# Reading an antibody interface on a FeoA-like domain

The surface that this antibody Fv covers centers on a strand of the target, with a loop at either end. A neighboring strand and loop extend the site, and helices add a largely hydrophobic patch. The target is the ferrous iron transporter FeoA-like domain-containing protein from Bacteroidota.

Target sequence: MLRLSELIQGQKGMIRKIEDGPFAVQLMEMGFIIDKPVQVDHIAPFGDPIAVQIAGYVLSIRKADAAHVWVEL

Starting design: VH: QVQLVQSGAEVKKPGASVKVSCKASGYTFTDYNINWMRQAPGQGLEWMGWIDPEEGYTKYADKFQGRVTFTLDTSISTAYMELSRLRSDDTAVYYCARFRRSLQYLDYWGQGTLVTVSS VL: DVVMTQSPLSLPVTLGQPASISCRSSQSLEQGPVVPILHWYLQKPGQSPQLLIYKDSNRYSGVPDRFSGSGSGTDFTLKISRVEAEDVGVYYCMQVVGPTSTFGQGTKLEIK

The two are predicted to dock like this:
């Protein structure tokens, strides 16, 4: 498994785990749900934030927070 | 050319429902979300939510949750917005607009549909 | 519960002079996971809105270079370097936070 922050542009994974933390509930509310797909849409020029396709929309998420989401390719 | 063409003006009584259509052309319908907005006479734009025609996800603004429903007919590239239990302050021009997911903006807008709620 | 506040709400401008419109978000997302996105739209009289500036400062295709956007965090500005007659209308900021969008109240730009 990889952290979502480790994916490169265009990579798609299946969400397998969300680490406990201050934003875990907020991430779940935004569509980060176990066994749902996520795809890196693009990465900003300095590598942060990353834009991901999730739950029918695109979300700009900070790389540090994306690191708490684990995906299987 | 990308075009969104909405259904014609409607006059409704309080308590009724209205269903506004938005027919898309000039692009692959399932590649873009459709957002819905409204604008009361002399007032600003108000976001109502969106529908994802690829996977069927919806988002409704909290104010409209429970009264608005977004649906699709992909065979005719058409989105629908239905607003129920109408009141006089639902009188507005209703817009659909295409949402580009990657850049998260509304690039093409329908012409607007006036819905008048009066007794 | 995000509120986008625009200032001024009415903006009379002499042709050829600069104009500046501000937009402030009620919510700072500096510490959370989500990065908000801010856009500017123009609604000309009798028309549907049109995109001017996306992601704070990028001009949409066909938008003249006299339009510029700037800002970060909670405070954003749209500037017109030299107002022309065709610039008349209502300017809206719109903030996108995850799946949710919010418009400001609008700023009506008029010549005079």
């Amino acid at each position: 498994m990889l952290r979502l922050s480790e994916l490169i542009q265009g990579q798609k994974g299946m969400i397998r785990k969300i680490e406990d933390g201050p934003f875990a509930v907020q991430l779940m509310e935004m569509g980060f749900i176990i066994d749902k797909p996520v795809q890196v849409d693009h990465i900003a020029p300095f590598g942060d934030p990353i834009a991901v396709q999730i739950a029918g929309y695109v979300l700009s998420i900070r790389k540090a927070d994306a690191a708490h989401v684990w995906v299987e390719l | 050319q990308v075009q969104l063409v909405q259904s014609g003006a409607e006059v409704k009584k309080p308590g009724a429902s209205v269903k506004v259509s938005c027919k898309a052309s000039g692009y692959t319908f399932t590649d873009y979300n459709i957002n819905w907005m409204r604008q009361a006479p002399g007032q600003g734009l108000e976001w109502m939510g969106w529908i994802d025609p690829e996977e069927g996800y919806t988002k409704y603004a909290d104010k409209f949750q429970g009264r608005v429903t977004f649906t699709l007919d992909t065979s005719i590239s058409t989105a629908y917005m239905e607003l129920s239990r109408l009141r006089s302050d639902d009188t507005a021009v209703y817009y659909c607009a295409r949402f580009r997911r990657s850049l998260q903006y509304l690039d093409y807008w329908g012409q607007g549909t006036l819905v008048t709620v009066s007794s | 519960d995000v509120v986008m506040t625009q200032s001024p709400l009415s903006l009379p401008v002499t042709l050829g002079q600069p104009a500046s419109i501000s937009c402030r978000s009620s919510q700072s997302l500096e510490q959370g996971p989500v990065v908000p996105i801010l856009h500017w739209y123009l609604q000309k009289p009798g028309q549907s809105p049109q995109l001017l500036i996306y992601k704070d400062s990028n001009r949409y295709s066909g938008v003249p270079d006299r339009f510029s956007g700037s800002g970060s965090g909670t405070d954003f500005t749209l500037k017109i370097s030299r107002v022309e007659a065709e610039d008349v209308g209502v300017y809206y900021c719109m903030q996108v936070v995850g799946p949710t969008s919010t418009f400001g109240q609008g700023t009506k730009l008029e010549i005079k």

Nothing here is measured in a lab: the structures and the effect of each mutation all come from computer prediction. Binder residues are labeled VH or VL, and numbering runs sequentially along each chain. Each candidate is made from, and compared with, the best design so far, called the parent.

At the start, VH N33, W50, D52 and Y57 gather around target G56. CDR-H3 reaches target D41 and V58, and CDR-L3 meets target Y57. CDR-L1 runs along target S60 and R62 and covers the helical patch.

## CDR-L3 and CDR-H3 along the central strand

The first candidate, VL P99L, ranks far worse than the starting design. The proline rests against target Y57, whereas the leucine version yields no reliable model of the complex, so there are no new contacts to inspect. Proline restricts the backbone as well as offering a compact nonpolar surface, and either property may matter here.

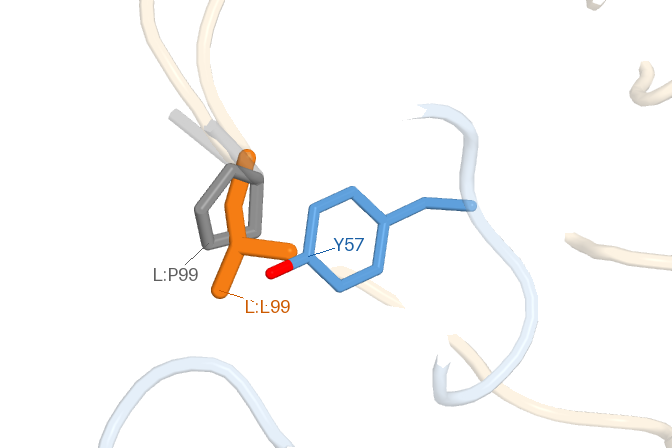
VL P99L is shown beside target Y57, with the old side chain in gray, the new one in orange and the target residue in blue. Dashes in these pictures mark polar contacts in a single prediction; the discussion ignores those that don't recur across predictions.

Next door, VL G98Y brings a large predicted loss. The glycine only grazes target Y57, V58 and L59, and with tyrosine the binder cannot be placed on the target with confidence. There may be no room for an aromatic ring, or the loop may need a backbone shape that glycine adopts most easily.

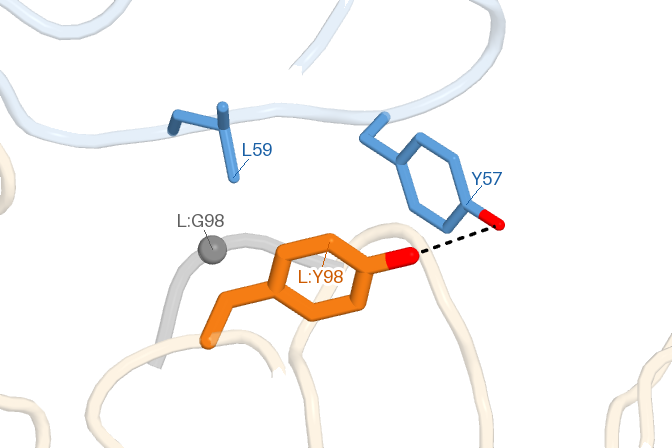
VL G98Y is shown with target Y57 and L59.

With VH Q104V, predicted binding is essentially unchanged, so the parent stays. Glutamine lies against target V58 and hydrogen bonds to its backbone, while valine hardly reaches that residue. A hydrogen bond disappears at no apparent cost, perhaps because a polar side chain must give up bonds to water in order to form it.

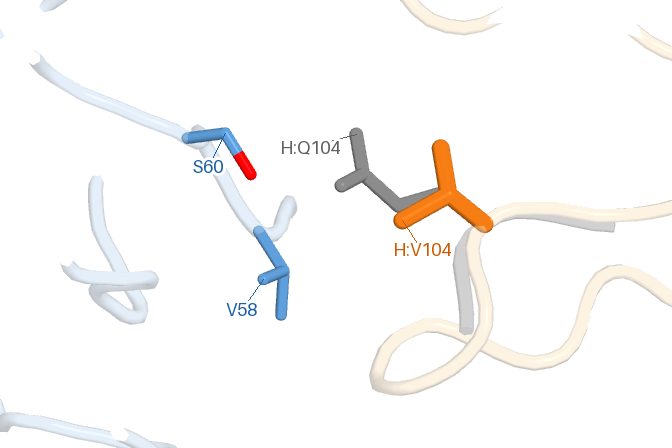
VH Q104V is shown with target V58 and S60.

VL P99W is predicted to destabilize the complex. Tryptophan sits against target Y57, as proline does. Elsewhere, VH S102 exchanges its hydrogen bond to target D41 for one from its backbone to target H42. Since both leucine and tryptophan fall short, proline's compactness or its hold on the loop probably counts for more than extra hydrophobic surface.

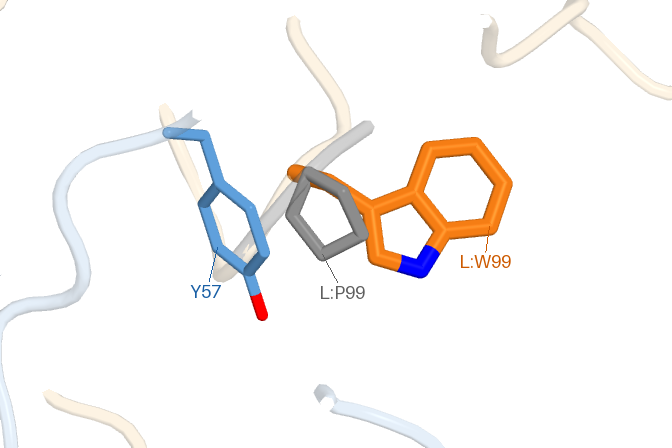
VL P99W is shown beside target Y57.

## CDR-L1 at the helical patch and CDR-H2 at target G56

Predicted binding is reduced by VL P33F. The proline nestles against target F23, Q26, L27 and D65, and its backbone hydrogen bonds to that of target R62. Phenylalanine keeps this packing and adds target M30 and I61, but gives up the backbone bond. Also lost are the hydrogen bonds from VL L29 to target R62, VH S102 to target D41 and VH Q104 to target V58. The larger ring seems to gain local contact by disturbing the wider fit.

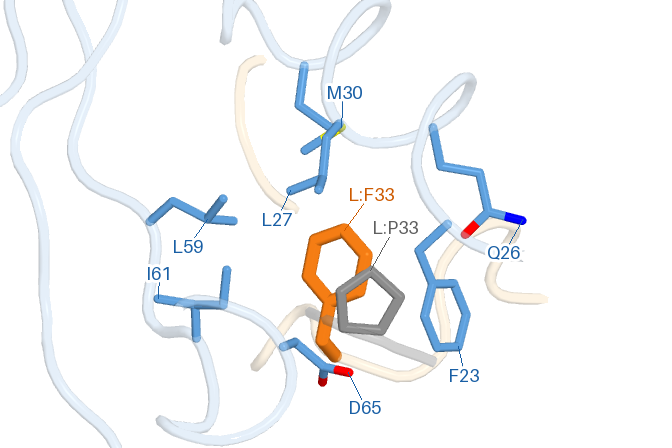
VL P33F is shown among target F23, Q26, L27, M30, L59, I61 and D65.

VH D52N is predicted to stabilize the complex, and this candidate becomes the parent. Aspartate simply lies against target G56, whereas asparagine keeps that contact and adds a hydrogen bond to the glycine's backbone. The two side chains are almost the same shape, but the neutral amide can donate a hydrogen bond to a carbonyl and costs less to bury than a charge. That difference plausibly explains the gain.

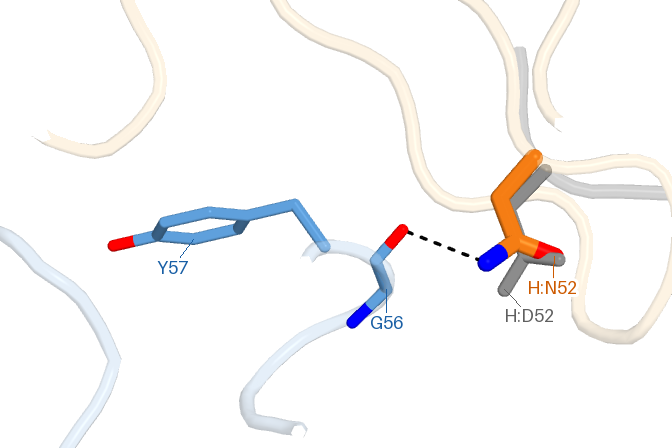
VH D52N is shown with target G56 and Y57.

VL L38Y ranks better and is carried forward alongside VH D52N. Neither leucine nor tyrosine makes a consistent contact with the target, so the contacts do not explain the result. Indirect support for the shape of CDR-L1 is one possibility.

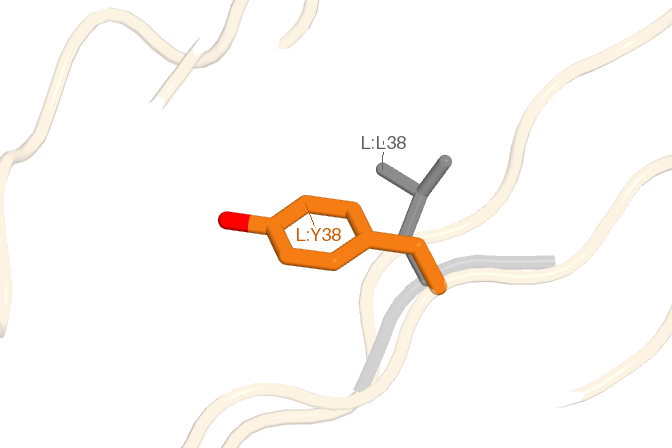
VL L38Y is shown with no target residue close enough to draw.

For VL P33D, the outcome is a large predicted loss. Aspartate still lies against target F23, L27 and D65, trades target Q26 for I61, and bonds through its backbone to target D65 instead of R62. VL V35 also picks up target I61, but VL L29, G32 and V34 all lose their backbone hydrogen bonds to target R62. A charge probably suits this hydrophobic patch poorly, and removing proline may also loosen the loop around the arginine.

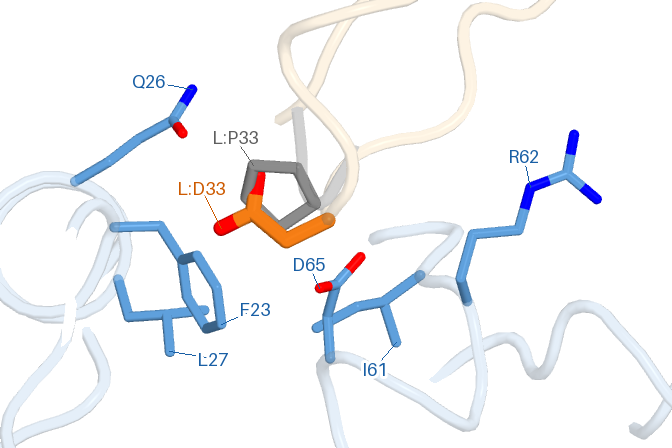
VL P33D is shown among target F23, Q26, L27, I61, R62 and D65.

## CDR-H3 beside target V58

The candidate carrying VH Q104R ranks worse. In the current parent, glutamine rests on target V58 and hydrogen bonds both to its backbone and to target S60. Arginine retains only the backbone bond. Although VL P99 gains contact with target M30, VL V35 loses its packing against target P49 and its backbone pairing with target S60, and VL L29 lets go of target R62. The long, charged side chain may be displacing CDR-L1.

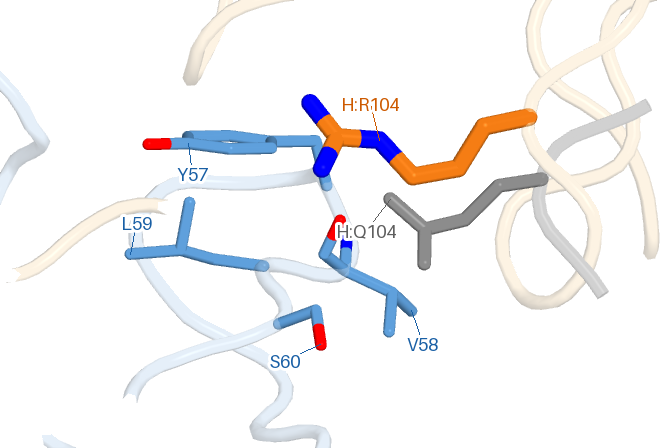
VH Q104R is shown with target Y57, V58, L59 and S60.

At the same position, VH Q104S improves predicted binding and joins the parent. Serine gives up both of glutamine's hydrogen bonds and only brushes target V58, so its own contacts do not account for the gain. With arginine worse, valine neutral on an earlier parent and serine better, a reasonable inference is that a small side chain lets the surrounding interface settle more comfortably.

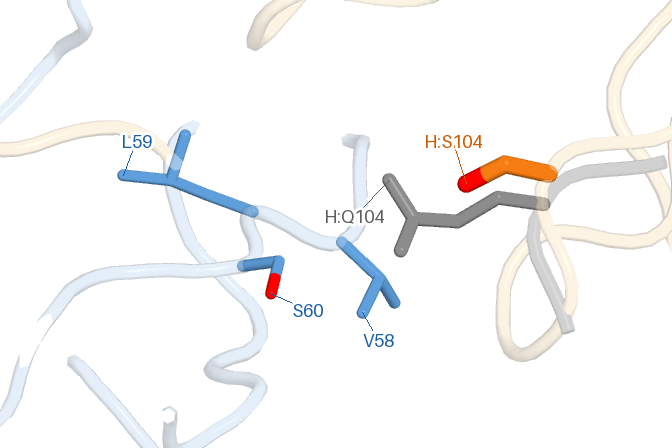
VH Q104S is shown with target V58, L59 and S60.

## Around target G56 and F23

VH N33V sharply reduces predicted binding. Asparagine hydrogen bonds to the backbone of target G56, while valine has no polar side-chain group and makes only glancing contact. VH N52 also stops packing against that glycine. The target offers backbone here, which appears to call for a polar partner.

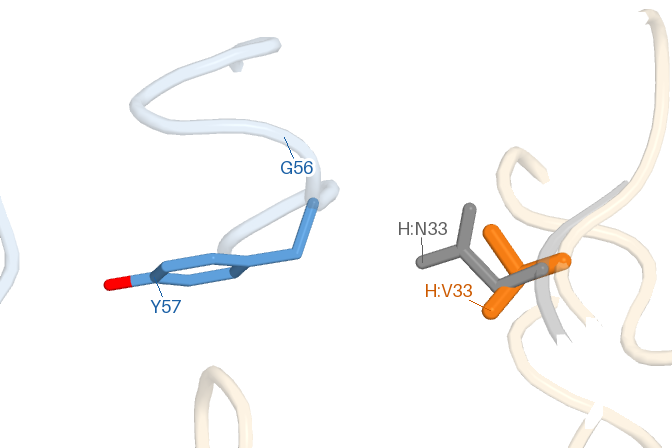
VH N33V is shown with target G56 and Y57.

VL Q31E ranks about level with the parent and is not kept. Glutamine and glutamate each just skim target F23. The position seems peripheral enough to accept a negative charge without benefit or penalty.

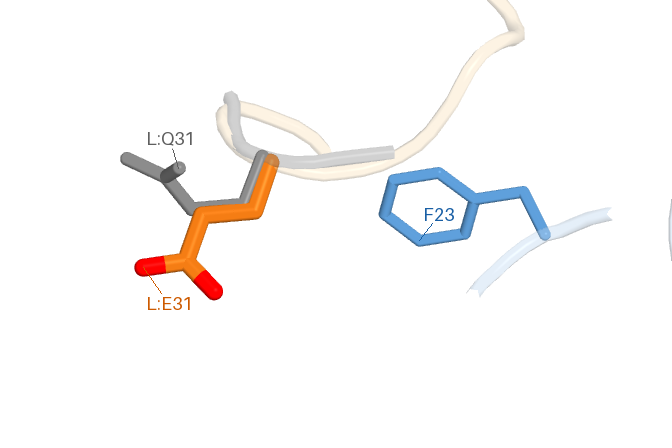
VL Q31E is shown beside target F23.

Tried on the current parent, VL P33F gives a predicted loss. Proline here contacts target F23, L27 and D65, and phenylalanine adds target Q26 and I61. However, its backbone bond to target R62 disappears, along with those from VL L29 and V34. Seeing a similar trade on two parents strengthens the inference that extra packing cannot make up for a disrupted hold on the arginine.

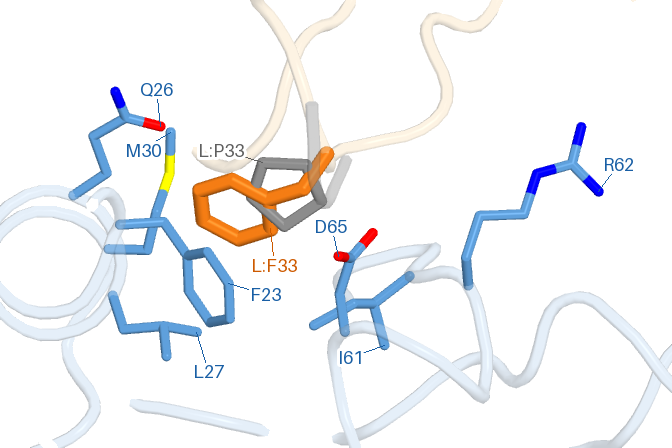
VL P33F is shown among target F23, Q26, L27, M30, I61, R62 and D65.

VH N52T is predicted to destabilize the complex greatly. Threonine still touches target G56 but lacks asparagine's hydrogen bond to its backbone. The parent's packing of VH W50 against target G56 and of VH R101 against target V58 also goes. Taken with the aspartate comparison, this suggests that polarity alone is insufficient and that the site favors a donor with asparagine's reach and shape.

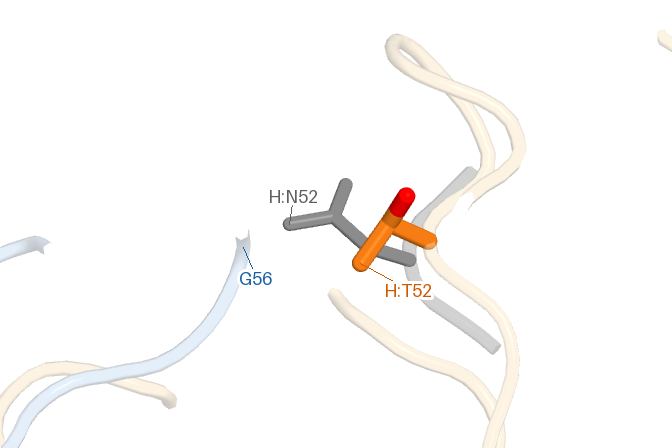
VH N52T is shown beside target G56.

## The VL loops and the surface near target R62

VL V97L leaves predicted binding much as it is, and the parent keeps valine. Neither residue holds a steady contact with the target. Unlike the mutations at neighboring VL G98 and P99, this modest hydrophobic enlargement appears easy to accommodate.

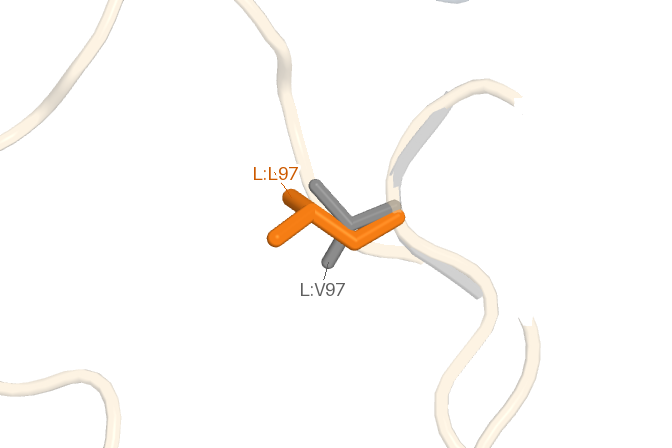
VL V97L is shown with no target residue near enough to draw.

In CDR-L2, VL Y60F ranks about the same as the parent and is not adopted. Neither ring engages the target consistently, and the hydroxyl that the mutation removes seems dispensable.

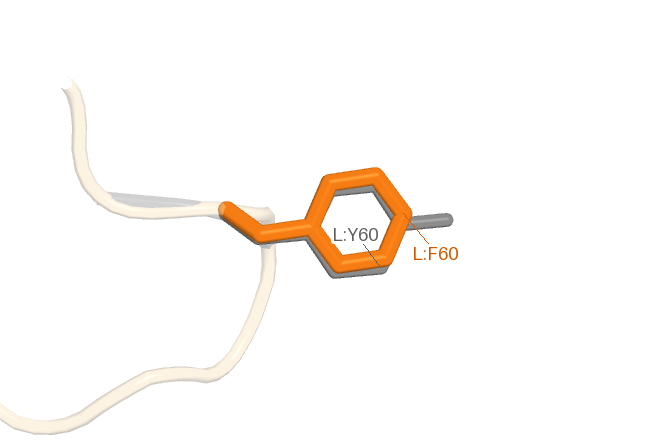
VL Y60F is shown without target residues, as none lies close enough.

With VL V35D, predicted binding is reduced. Valine fits against target P49, S60 and R62 and pairs its backbone with that of target S60. Aspartate replaces all of this with a salt bridge to target R62. VL P33 gains contact with target M30 and VL V34 with target I61, but VL L29 and P33 lose their hydrogen bonds to target R62, as does VH S102 to target D41. The new charge pair apparently cannot repay the packing and hydrogen bonds it displaces, and the parent stands.

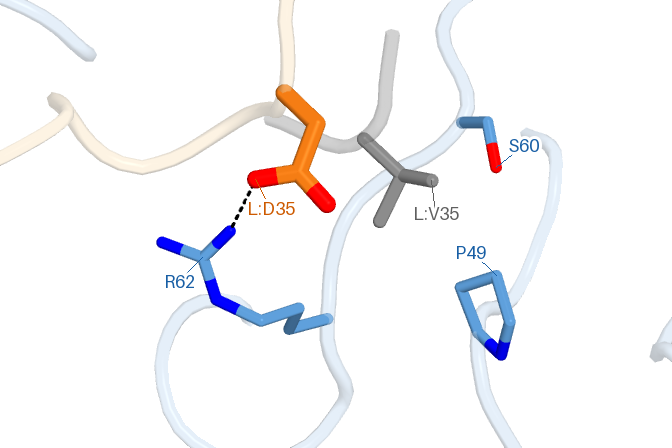
VL V35D is shown with target P49, S60 and R62.

## The interface as a whole

The best design combines VH D52N, VL L38Y and VH Q104S. It ranks far better than the starting design, and its interface is predicted with confidence.

Final design: VH: QVQLVQSGAEVKKPGASVKVSCKASGYTFTDYNINWMRQAPGQGLEWMGWINPEEGYTKYADKFQGRVTFTLDTSISTAYMELSRLRSDDTAVYYCARFRRSLSYLDYWGQGTLVTVSS VL: DVVMTQSPLSLPVTLGQPASISCRSSQSLEQGPVVPIYHWYLQKPGQSPQLLIYKDSNRYSGVPDRFSGSGSGTDFTLKISRVEAEDVGVYYCMQVVGPTSTFGQGTKLEIK

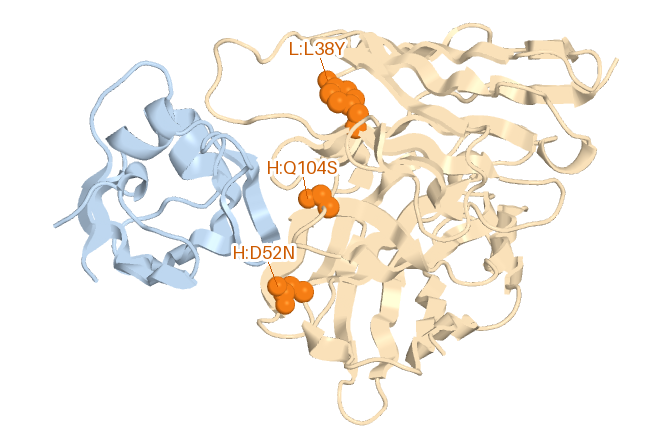
The whole final complex is shown with the target in pale blue, the binder in pale orange and the side chains from VH D52N, VH Q104S and VL L38Y as orange spheres.

At target G56, the predictions favor neutral amides that can bond to the backbone, supplied by VH N33 and N52, with the aromatic VH W50 and Y57 packed alongside. Along the central strand, they favor compact residues: glycine at VL 98, proline at VL 99 against target Y57, and serine at VH 104. VH R101 against target V58 and VH S102 bonded to target D41 complete this region, though neither is tested by mutation. Tyrosine is preferred to leucine at VL 38, for reasons the contacts leave open.

Around target R62, the predictions favor a CDR-L1 that presents the backbone of VL L29, G32, P33 and V34 for hydrogen bonding. Modest nonpolar side chains supply the packing, with VL P33 on target F23 and L27, VL V34 on target M30 and L59, and VL V35 on target P49 and S60. The changes to avoid are a bulky ring or negative charge at VL 33, a negative charge at VL 35, larger residues at VL 98 and 99, arginine at VH 104, and loss of either asparagine facing target G56. On this surface, the predictions favor preserving the backbone hydrogen bonds at both ends of the strand over adding contacts at their expense.